A protein surface that mixes charges with greasy patches poses a chemical problem: a binder has to cover the nonpolar parts while compensating every polar group it takes away from water. The site considered here is such a surface, on a CobW C-terminal domain-containing protein from Klebsiella pneumoniae, and the binder is a 114-residue nanobody.

Target sequence: MFNTSGFMLEEKVVSATPRFHFVAEKQNDVSSIVVELDYPVDISEVSRVMENLLLSFAEQLMRYKGMLWIDGEPNRLLFQGVQRLYSADWDRPWGDETPHSTLVFIGIQLPEEEIRAAFAGLRR

Starting nanobody: QVQLQESGGGLVQAGGSLRLSCAASGSISDDPVMGWYRQAPGKQREFVAISFGTLRLAAGSVKGRFTISRDNAKNTVYLQMNSLEPEDTAVYYCNVKQGDDSYWGQGTQVTVSA

This is the structural model for those sequences.
């Protein structure tokens, strides 16, 4: 359980440091980002986005997982990964559920705005 | 800037097998997203299989029958198609995505006779 930091963070972003070393008064903070999409996505486009994120931020991403609404597929696509190792497979059909995508990224000093922007471009 | 050469299509009887190949040449990144799509007459193009990083995933409708594989040294992606059925008849297209670019092959016809 890493996250006790909600009340104690006077965490400063140290932009001059070559690596992302944040000097906190105690332990590093872990955060999570949840991205939700209410439209179907093309599998090759979402795959490209994931590869780009892993190339750029793999050392900050500890864990990620999601459920994707893939265009043309009746089943949910579940994916998950730890650092640079990831897998995906088909889960049960949507059936009567309203399809949607939910992606969760867990890590240290995650670039939230950049992650959200990458997935926002998948519409259509 | 990227050229795709598909091969391996043809006519096969139901229950048979084919192996499609797609060789990419030109300015290929180290780890592009590569995959296969198909389009039957009068239907929309549909996803068949995709490969990126360590992931190899086939569409639900062909899972267990079709397998995607990849030779990174040759920038080539393969689709092994087993237990072919007449409804697999389509033009099969190779697709490569890298950065903001998307490249499509010209397609190879697969025809499965009853």
């Amino acid at each position: 359980m890493f996250n006790t930091s909600g009340f104690m963070l006077e965490e400063k972003v140290v932009s001059a440091t070559p690596r992302f070393h944040f000097v906190a008064e105690k332990q590093n903070d872990v955060s999570s980002i949840v991205v939700e999409l209410d439209y179907p996505v093309d599998i090759s486009e979402v795959s490209r986005v994931m590869e780009n994120l892993l190339l750029s931020f793999a050392e900050q991403l500890m864990r990620y997982k999601g459920m994707l609404w893939i265009d043309g597929e009746p089943n949910r696509l579940l994916f998950q990964g730890v650092q640079r190792l990831y897998s995906a497979d088909w889960d049960r059909p949507w059936g009567d559920e309203t399809p949607h995508s939910t992606l969760v990224f867990i890590g240290i000093q995650l670039p939230e705005e950049e992650i959200r922007a990458a997935f926002a471009g998948l519409r259509r | 800037q990227v050229q795709l050469q598909e091969s391996g299509g043809g006519l096969v009887q139901a229950g048979g097998s084919l192996r499609l190949s797609c060789a990419a040449s030109g300015s290929i990144s180290d780890d592009p997203v590569m995959g296969w799509y198909r389009q039957a007459p009068g239907k929309q193009r549909e996803f068949v299989a995709i490969s990126f990083g360590t992931l190899r995933l086939a569409a639900g409708s062909v899972k267990g029958r079709f397998t995607i594989s990849r030779d990174n040294a040759k920038n080539t992606v393969y689709l092994q198609m087993n237990s072919l059925e007449p409804e697999d008849t389509a033009v099969y297209y190779c697709n490569v995505k890298q950065g903001d670019d998307s490249y499509w092959g010209q397609g190879t016809q697969v025809t499965v006779s009853a």

Residues are numbered sequentially along each chain, rather than by an antibody scheme. All structures, and every rise or fall in binding, come from computation, with no measurement to confirm them.

The target offers a helical face carrying I43, S44, E45, S47, R48, E51 and N52, strands carrying L77, Y86, A88, D89 and W90, and loop residues D42, E73 and R84. The nanobody's CDR1 and CDR3 meet the helical face, and its CDR2 reaches across to the strands. Its framework helps too: Y37 hydrogen-bonds to target D42 and S44, F47 rests on target I43, and K63 forms a salt bridge with target D89. Each mutant is made from the best design so far, the incumbent, and compared with it. Mutations always refer to the nanobody.

We begin with F52->H in CDR2. The phenylalanine lies against target S47, E51 and Y86, with a backbone hydrogen bond to Y86. The mutation is predicted to boost binding greatly, and this mutant becomes the incumbent. Histidine keeps those contacts and adds side-chain hydrogen bonds to E51 and Y86. Nearby, binder D31 gains a salt bridge to target R84, and binder T54 bonds to the Y86 backbone. The likely lesson is that a flat ring among polar neighbors does better when it can also hydrogen-bond.

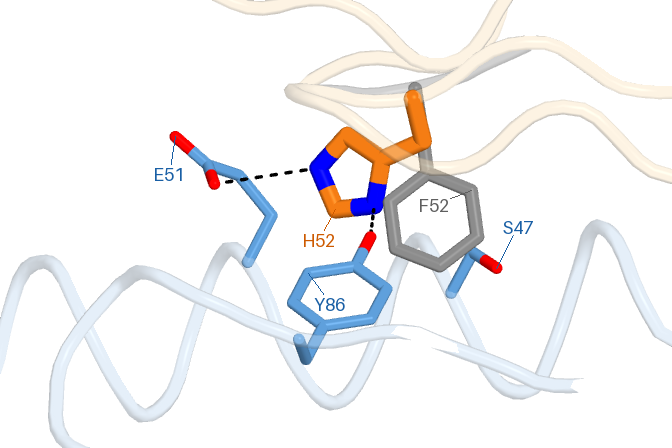
F52->H beside target S47, E51 and Y86, with the old side chain gray, the new one orange and target residues blue. These views use one predicted model apiece and draw its polar contacts as dashes; the text follows the consensus of the predictions, so the two can differ.

L55->R changes a CDR2 leucine that lies along target Y86, S87 and A88. Predicted affinity is much lower. The arginine forms a salt bridge with target E51 and hydrogen bonds to Y86 and the R84 backbone, but leaves S87 and A88. Binder H52 loses its side-chain hydrogen bonds, and binder D31 its salt bridge. New polar contacts can evidently come at the expense of existing ones.

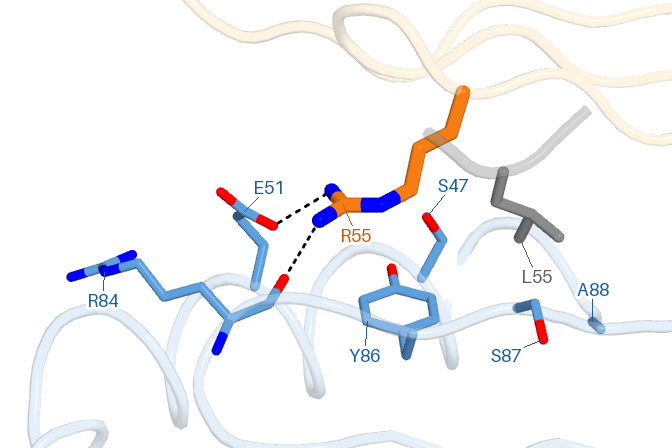
L55->R with target S47, E51, R84, Y86, S87 and A88.

In CDR3, consider K97->S + G99->D. The lysine hydrogen-bonds to target S44 and leans on S44, E45 and R48, while the glycine's backbone bonds to target R48 and N52. Predicted binding is essentially unchanged, so the incumbent stays. Serine touches only R48, and aspartate keeps the backbone bonds without forming a salt bridge. The lysine's contacts may be worth little, although the two mutations could offset each other.

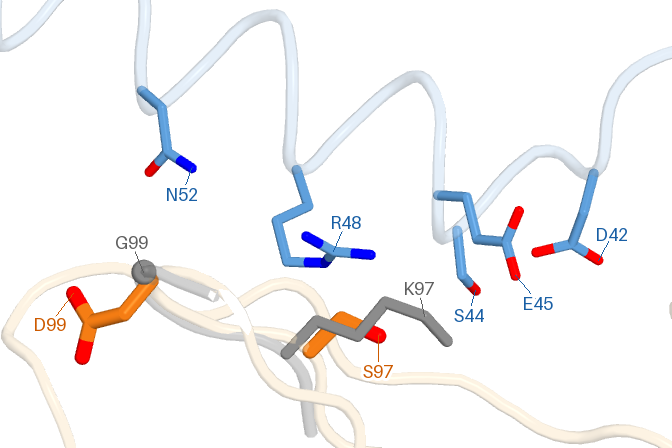
K97->S + G99->D with target D42, S44, E45, R48 and N52.

I50->Y + L55->F places two rings in CDR2, where the isoleucine covers target I43 and S44 and the leucine covers Y86 through A88. The calculation strongly disfavors the pair. Both rings keep the old partners, and the tyrosine adds packing and a hydrogen bond to target S47, but binder H52 loses its bond to target E51. Extra bulk may disturb the loop's fit, though neither mutation can be singled out.

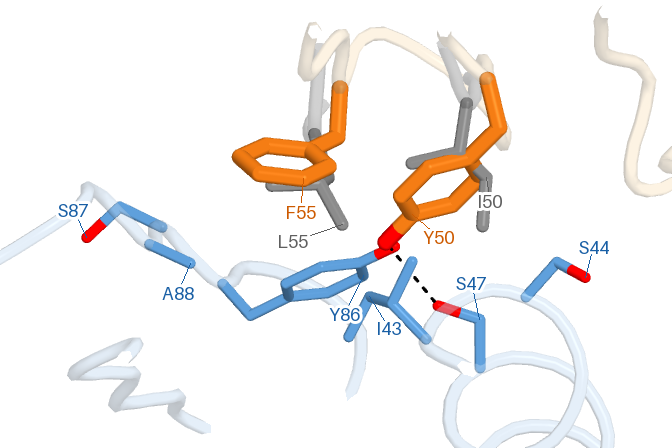
I50->Y + L55->F with target I43, S44, S47, Y86, S87 and A88.

D31->R reverses a charge in CDR1. The aspartate pairs with target R84 but also sits near the like-charged target E51. The result is a predicted gain, and a new incumbent carrying H52 and R31. Arginine lies against both residues, forming a salt bridge with E51 and a hydrogen bond to the R84 backbone. It now has a like charge nearby in R84, but binder D30 takes over that salt bridge. The benefit plausibly comes from giving each target charge an opposite partner.

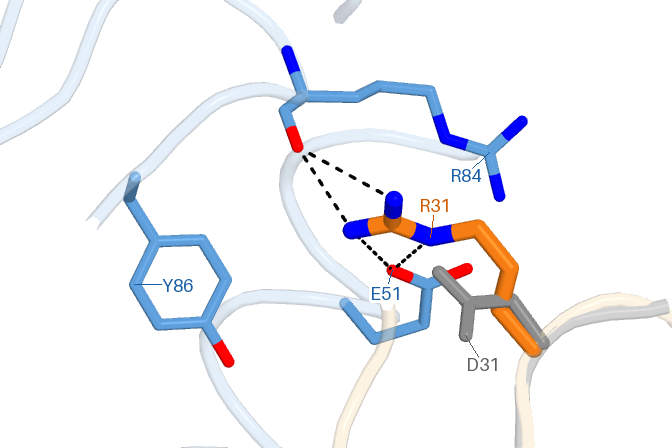
D31->R with target E51, R84 and Y86.

L57->R alters the CDR2 leucine that nestles against target L77 and W90. This mutant is expected to be a far weaker binder. The calculation cannot place it reliably, so its contacts are unknown. A charged group is probably costly to bury against such nonpolar partners.

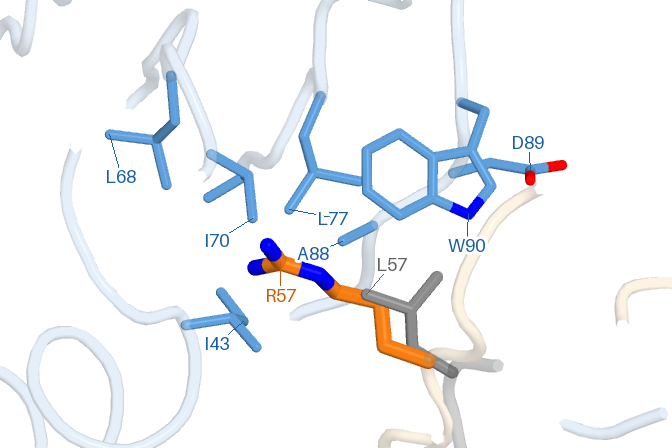
L57->R laid onto the earlier design's pose, with target I43, L68, I70, L77, A88, D89 and W90.

L57->F puts an aromatic ring in place of the same leucine, beside target L77 and W90. The calculation rates it about level with the incumbent, which is retained. Phenylalanine keeps both partners and reaches target A88 and D89, while binder L55 loses A88 and binder D30 loses its salt bridge. The patch seems to accept a larger hydrocarbon without rewarding it.

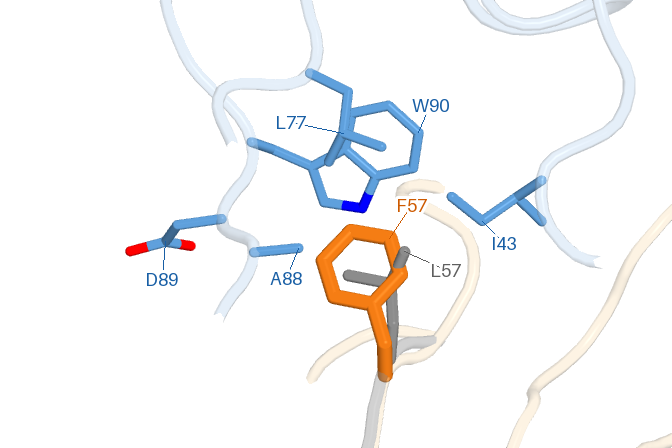
L57->F with target I43, L77, A88, D89 and W90.

A59->L enlarges a CDR2 alanine that only grazes target E73 and W90. A large predicted loss follows. Leucine does contact target A88 and W90, but distant salt bridges disappear, from binder D30 to target R84 and from binder D100 to target R48. One reading is that the larger side chain changes how the whole nanobody sits.

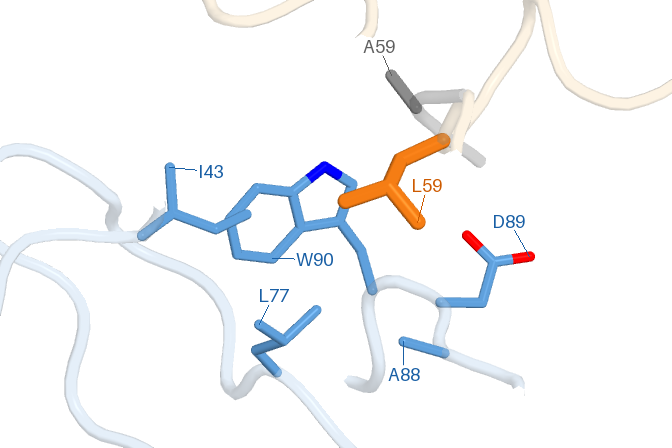
A59->L, with the old binder laid onto the new pose, near target I43, L77, A88, D89 and W90.

R31->E + A59->M replaces both the arginine that engages target E51 and R84 and the alanine at the edge of target E73 and W90. Together they are predicted to diminish binding. Glutamate touches E51 with no salt bridge, binder D30 loses R84, and methionine makes as little contact as alanine did. Putting acid against acid is a plausible cause, but the methionine may share the cost.

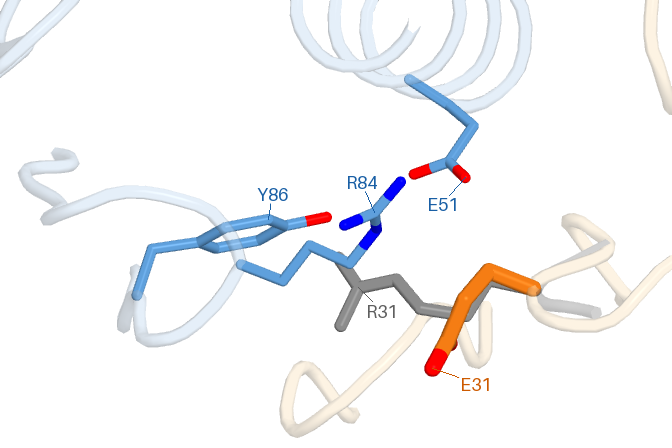
R31->E with target E51, R84 and Y86.

L55->R returns, now with R31 present, again replacing the leucine on target Y86, S87 and A88. Predicted affinity is lower. This time arginine keeps the leucine's partners and makes no salt bridge, while binder R31 loses its bond to the target R84 backbone and binder D100 loses target R48. Across both backgrounds, this stretch of strand appears to suit a compact, uncharged side chain better.

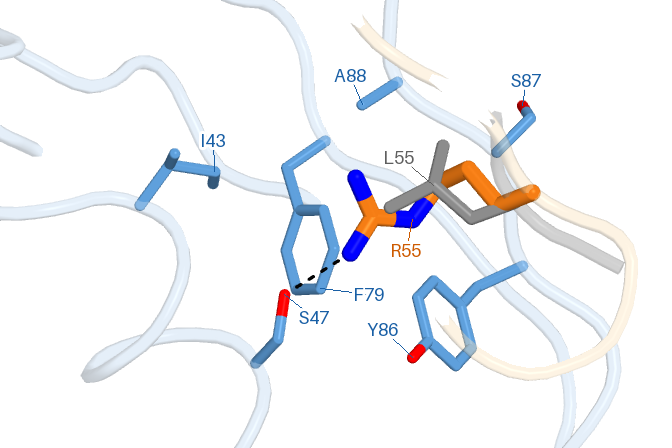
L55->R with target I43, S47, F79, Y86, S87 and A88.

With L57->Y, a phenol replaces the leucine that touches target L77 and W90. The mutant is strongly disfavored by the calculation. Tyrosine contacts target I43, L77, A88 and D89, but gives up W90. It differs from the tolerated phenylalanine only by a hydroxyl, which finds no hydrogen-bond partner on the target and may push the ring off the tryptophan.

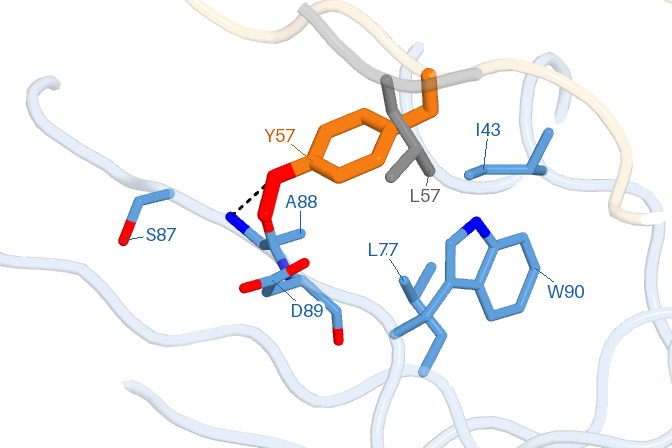
L57->Y with target I43, L77, S87, A88, D89 and W90.

L55->Y + L57->Y exchanges both leucines, which between them cover target L77, Y86 through A88, and W90. Predicted binding falls sharply, and no trustworthy arrangement of the complex emerges. Since tyrosine at 57 already brings a large predicted loss alone, we learn little about tyrosine at 55, except that it offers no rescue.

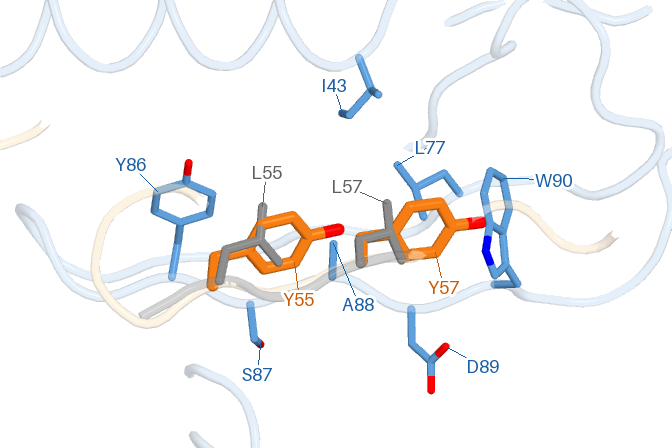
L55->Y + L57->Y laid onto the earlier design's pose, with target I43, L77, Y86, S87, A88, D89 and W90.

D101->G removes a CDR3 side chain that just brushes target R48. There is no clear predicted gain or loss, and the mutation is not kept. Glycine is similarly peripheral. Binder K97 gains a salt bridge to target D42 as binder D100 loses its own to R48, perhaps an even trade.

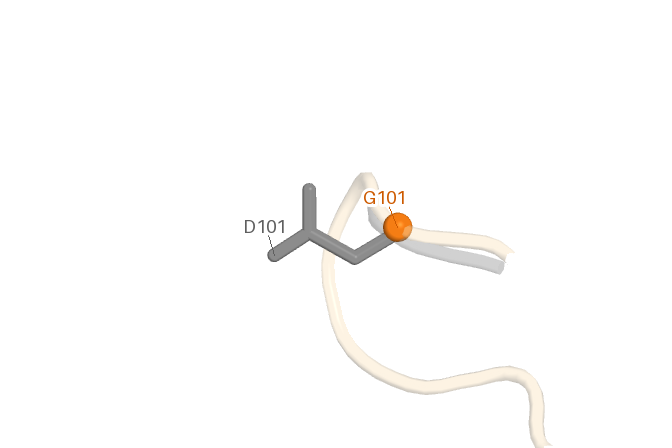
D101->G, with no target residue close enough to be drawn.

N95->S + K97->A shortens two CDR3 residues. The asparagine hardly reaches target S44, whereas the lysine hydrogen-bonds to it and lies across S44, E45 and R48. This mutant is expected to be a stronger binder and becomes the incumbent, keeping H52 and R31. Serine remains marginal, and alanine touches only R48. Binder S102 gains a hydrogen bond to target E45, while the D100 salt bridge is lost. Smaller side chains may let the loop settle against the helix, but the contacts explain this only partly, and the credit belongs to the pair.

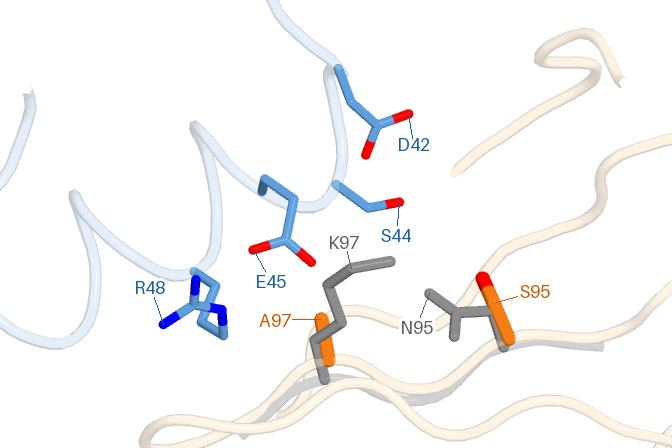
N95->S + K97->A with target D42, S44, E45 and R48.

S95->I then changes that serine, which makes only glancing contact with target S44. Predicted affinity is far lower. The nanobody shifts on the target, and isoleucine finds no consistent partner. A bulky, branched side chain may not fit at the base of CDR3 in the original arrangement.

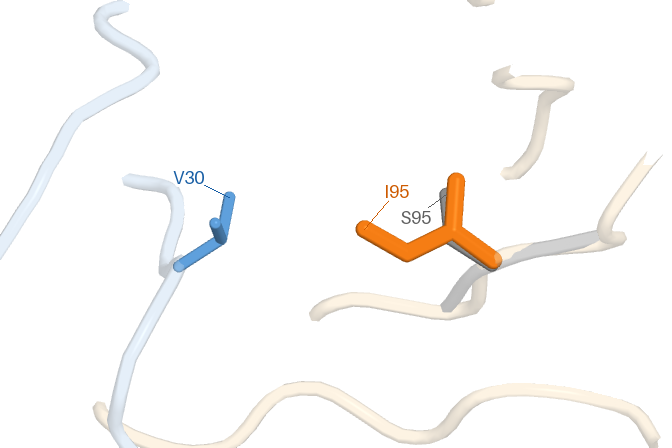
S95->I, with the old binder laid onto the new pose, near target V30.

A59->W puts the largest side chain where alanine skims target E73 and W90. It is predicted to diminish binding severely. The nanobody moves, tryptophan lands on target R63 and I106 outside the original site, and binder G60 loses its backbone bond to E73. As with leucine here, the likely trouble is a lack of room.

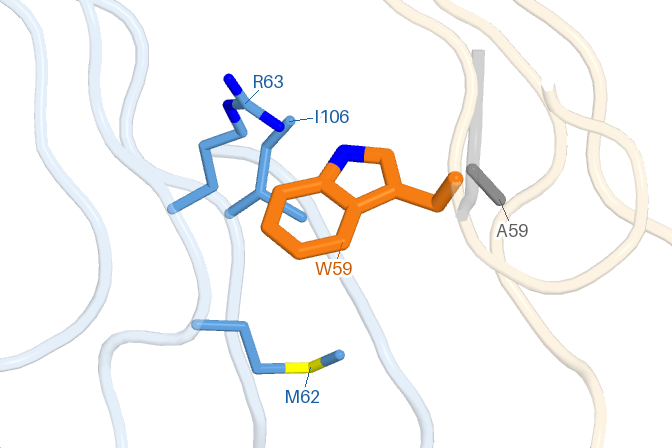
A59->W, with the old binder laid onto the new pose, near target M62, R63 and I106.

R31->L + D100->T removes two charges. The arginine pairs with target E51 and rests against R84, while the aspartate is now only in faint contact with target R48 and N52. The outcome is a predicted loss. Leucine still touches E51 and R84 but cannot form the salt bridge, binder H52 loses its hydrogen bond to E51, and threonine stays peripheral. Leaving E51 without those polar partners is the likelier cause, though the mutations are not tested separately.

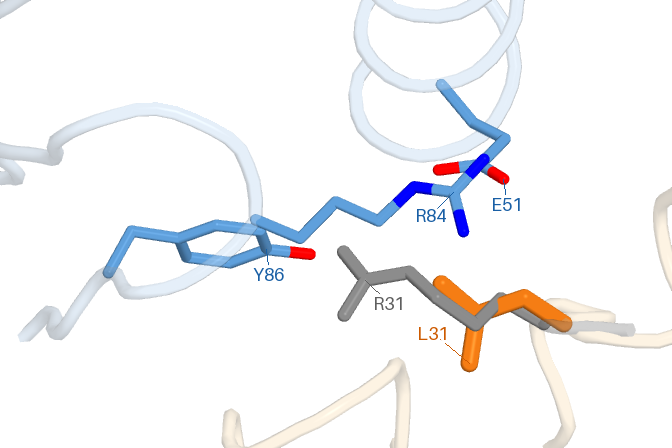
R31->L with target E51, R84 and Y86.

Q98->Y changes a CDR3 glutamine on the fringe of target R48. Predicted affinity is about the same, and the incumbent stands. Tyrosine scarcely reaches R48 either, so its ring presumably has little to act on.

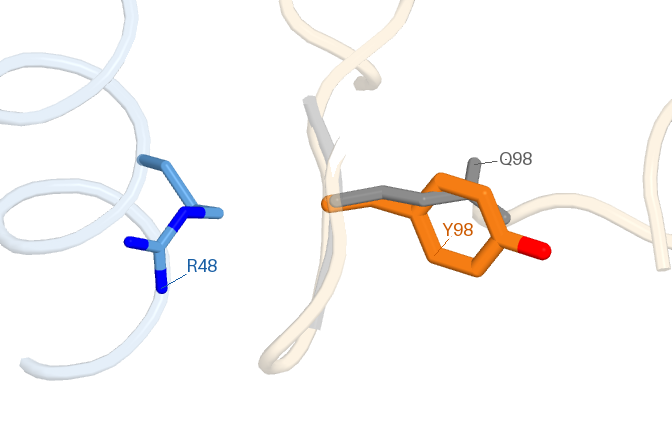
Q98->Y with target R48.

H52->W replaces the histidine that lies against target S47, E51 and Y86 and hydrogen-bonds to the latter two. The calculation favors neither version, so histidine is kept. Tryptophan preserves those bonds and extends to target M50, while binder R31 gains a hydrogen bond to Y86. Histidine and tryptophan share a ring NH that phenylalanine lacks, suggesting that hydrogen bonding matters more here than ring size.

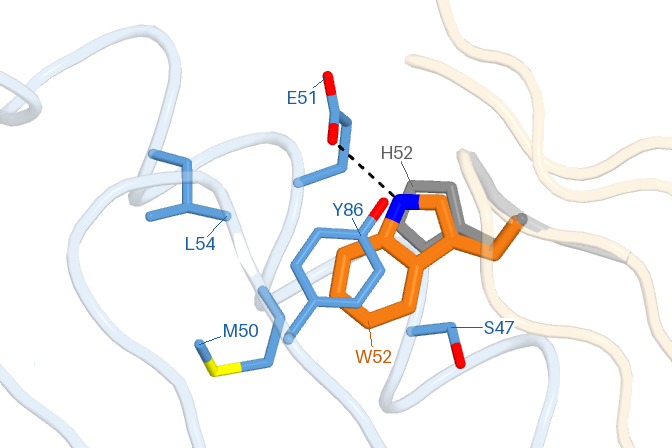
H52->W with target S47, M50, E51, L54 and Y86.

The best design overall carries D31->R + F52->H + N95->S + K97->A. Its predicted affinity is far higher than that of the starting nanobody, and its interface is modelled with confidence.

Final nanobody: QVQLQESGGGLVQAGGSLRLSCAASGSISDRPVMGWYRQAPGKQREFVAISHGTLRLAAGSVKGRFTISRDNAKNTVYLQMNSLEPEDTAVYYCSVAQGDDSYWGQGTQVTVSA

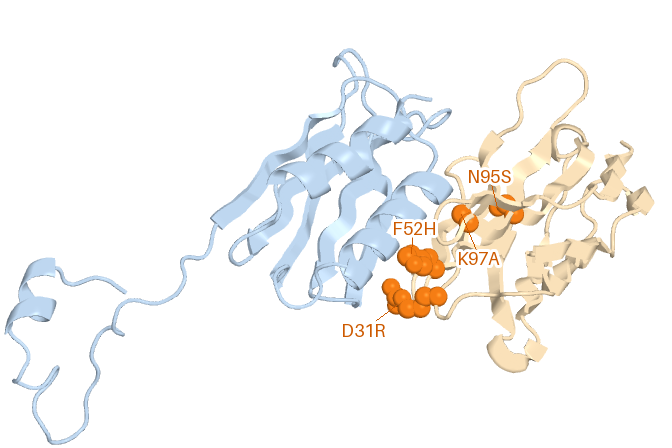
The whole final complex, with the target pale blue, the binder pale orange and the side chains that differ from the start as orange spheres.

What does this target want from a binder? Around its E51, R84 and Y86, the predictions favor matched polar chemistry: a hydrogen-bonding ring at binder position 52, histidine or tryptophan, and arginine at 31, with binder D30 available to meet R84. Along the strands they favor nonpolar side chains, leucine at 55 and leucine or phenylalanine at 57 against target L77 and W90. Binder Y37, F47, I50 and K63 remain part of the modelled interface, though their individual worth is not isolated. In CDR3, the small pairing of S95 and A97 is favored, while the changes tried at 98 and 101 make little difference.

The predictions argue against arginine at 55 or 57, tyrosine at 57, the aromatic pair at 50 and 55, and bulky residues at 59 or 95. A position that hardly touches the target may still have no room to grow, and a new contact should always be weighed against those it displaces.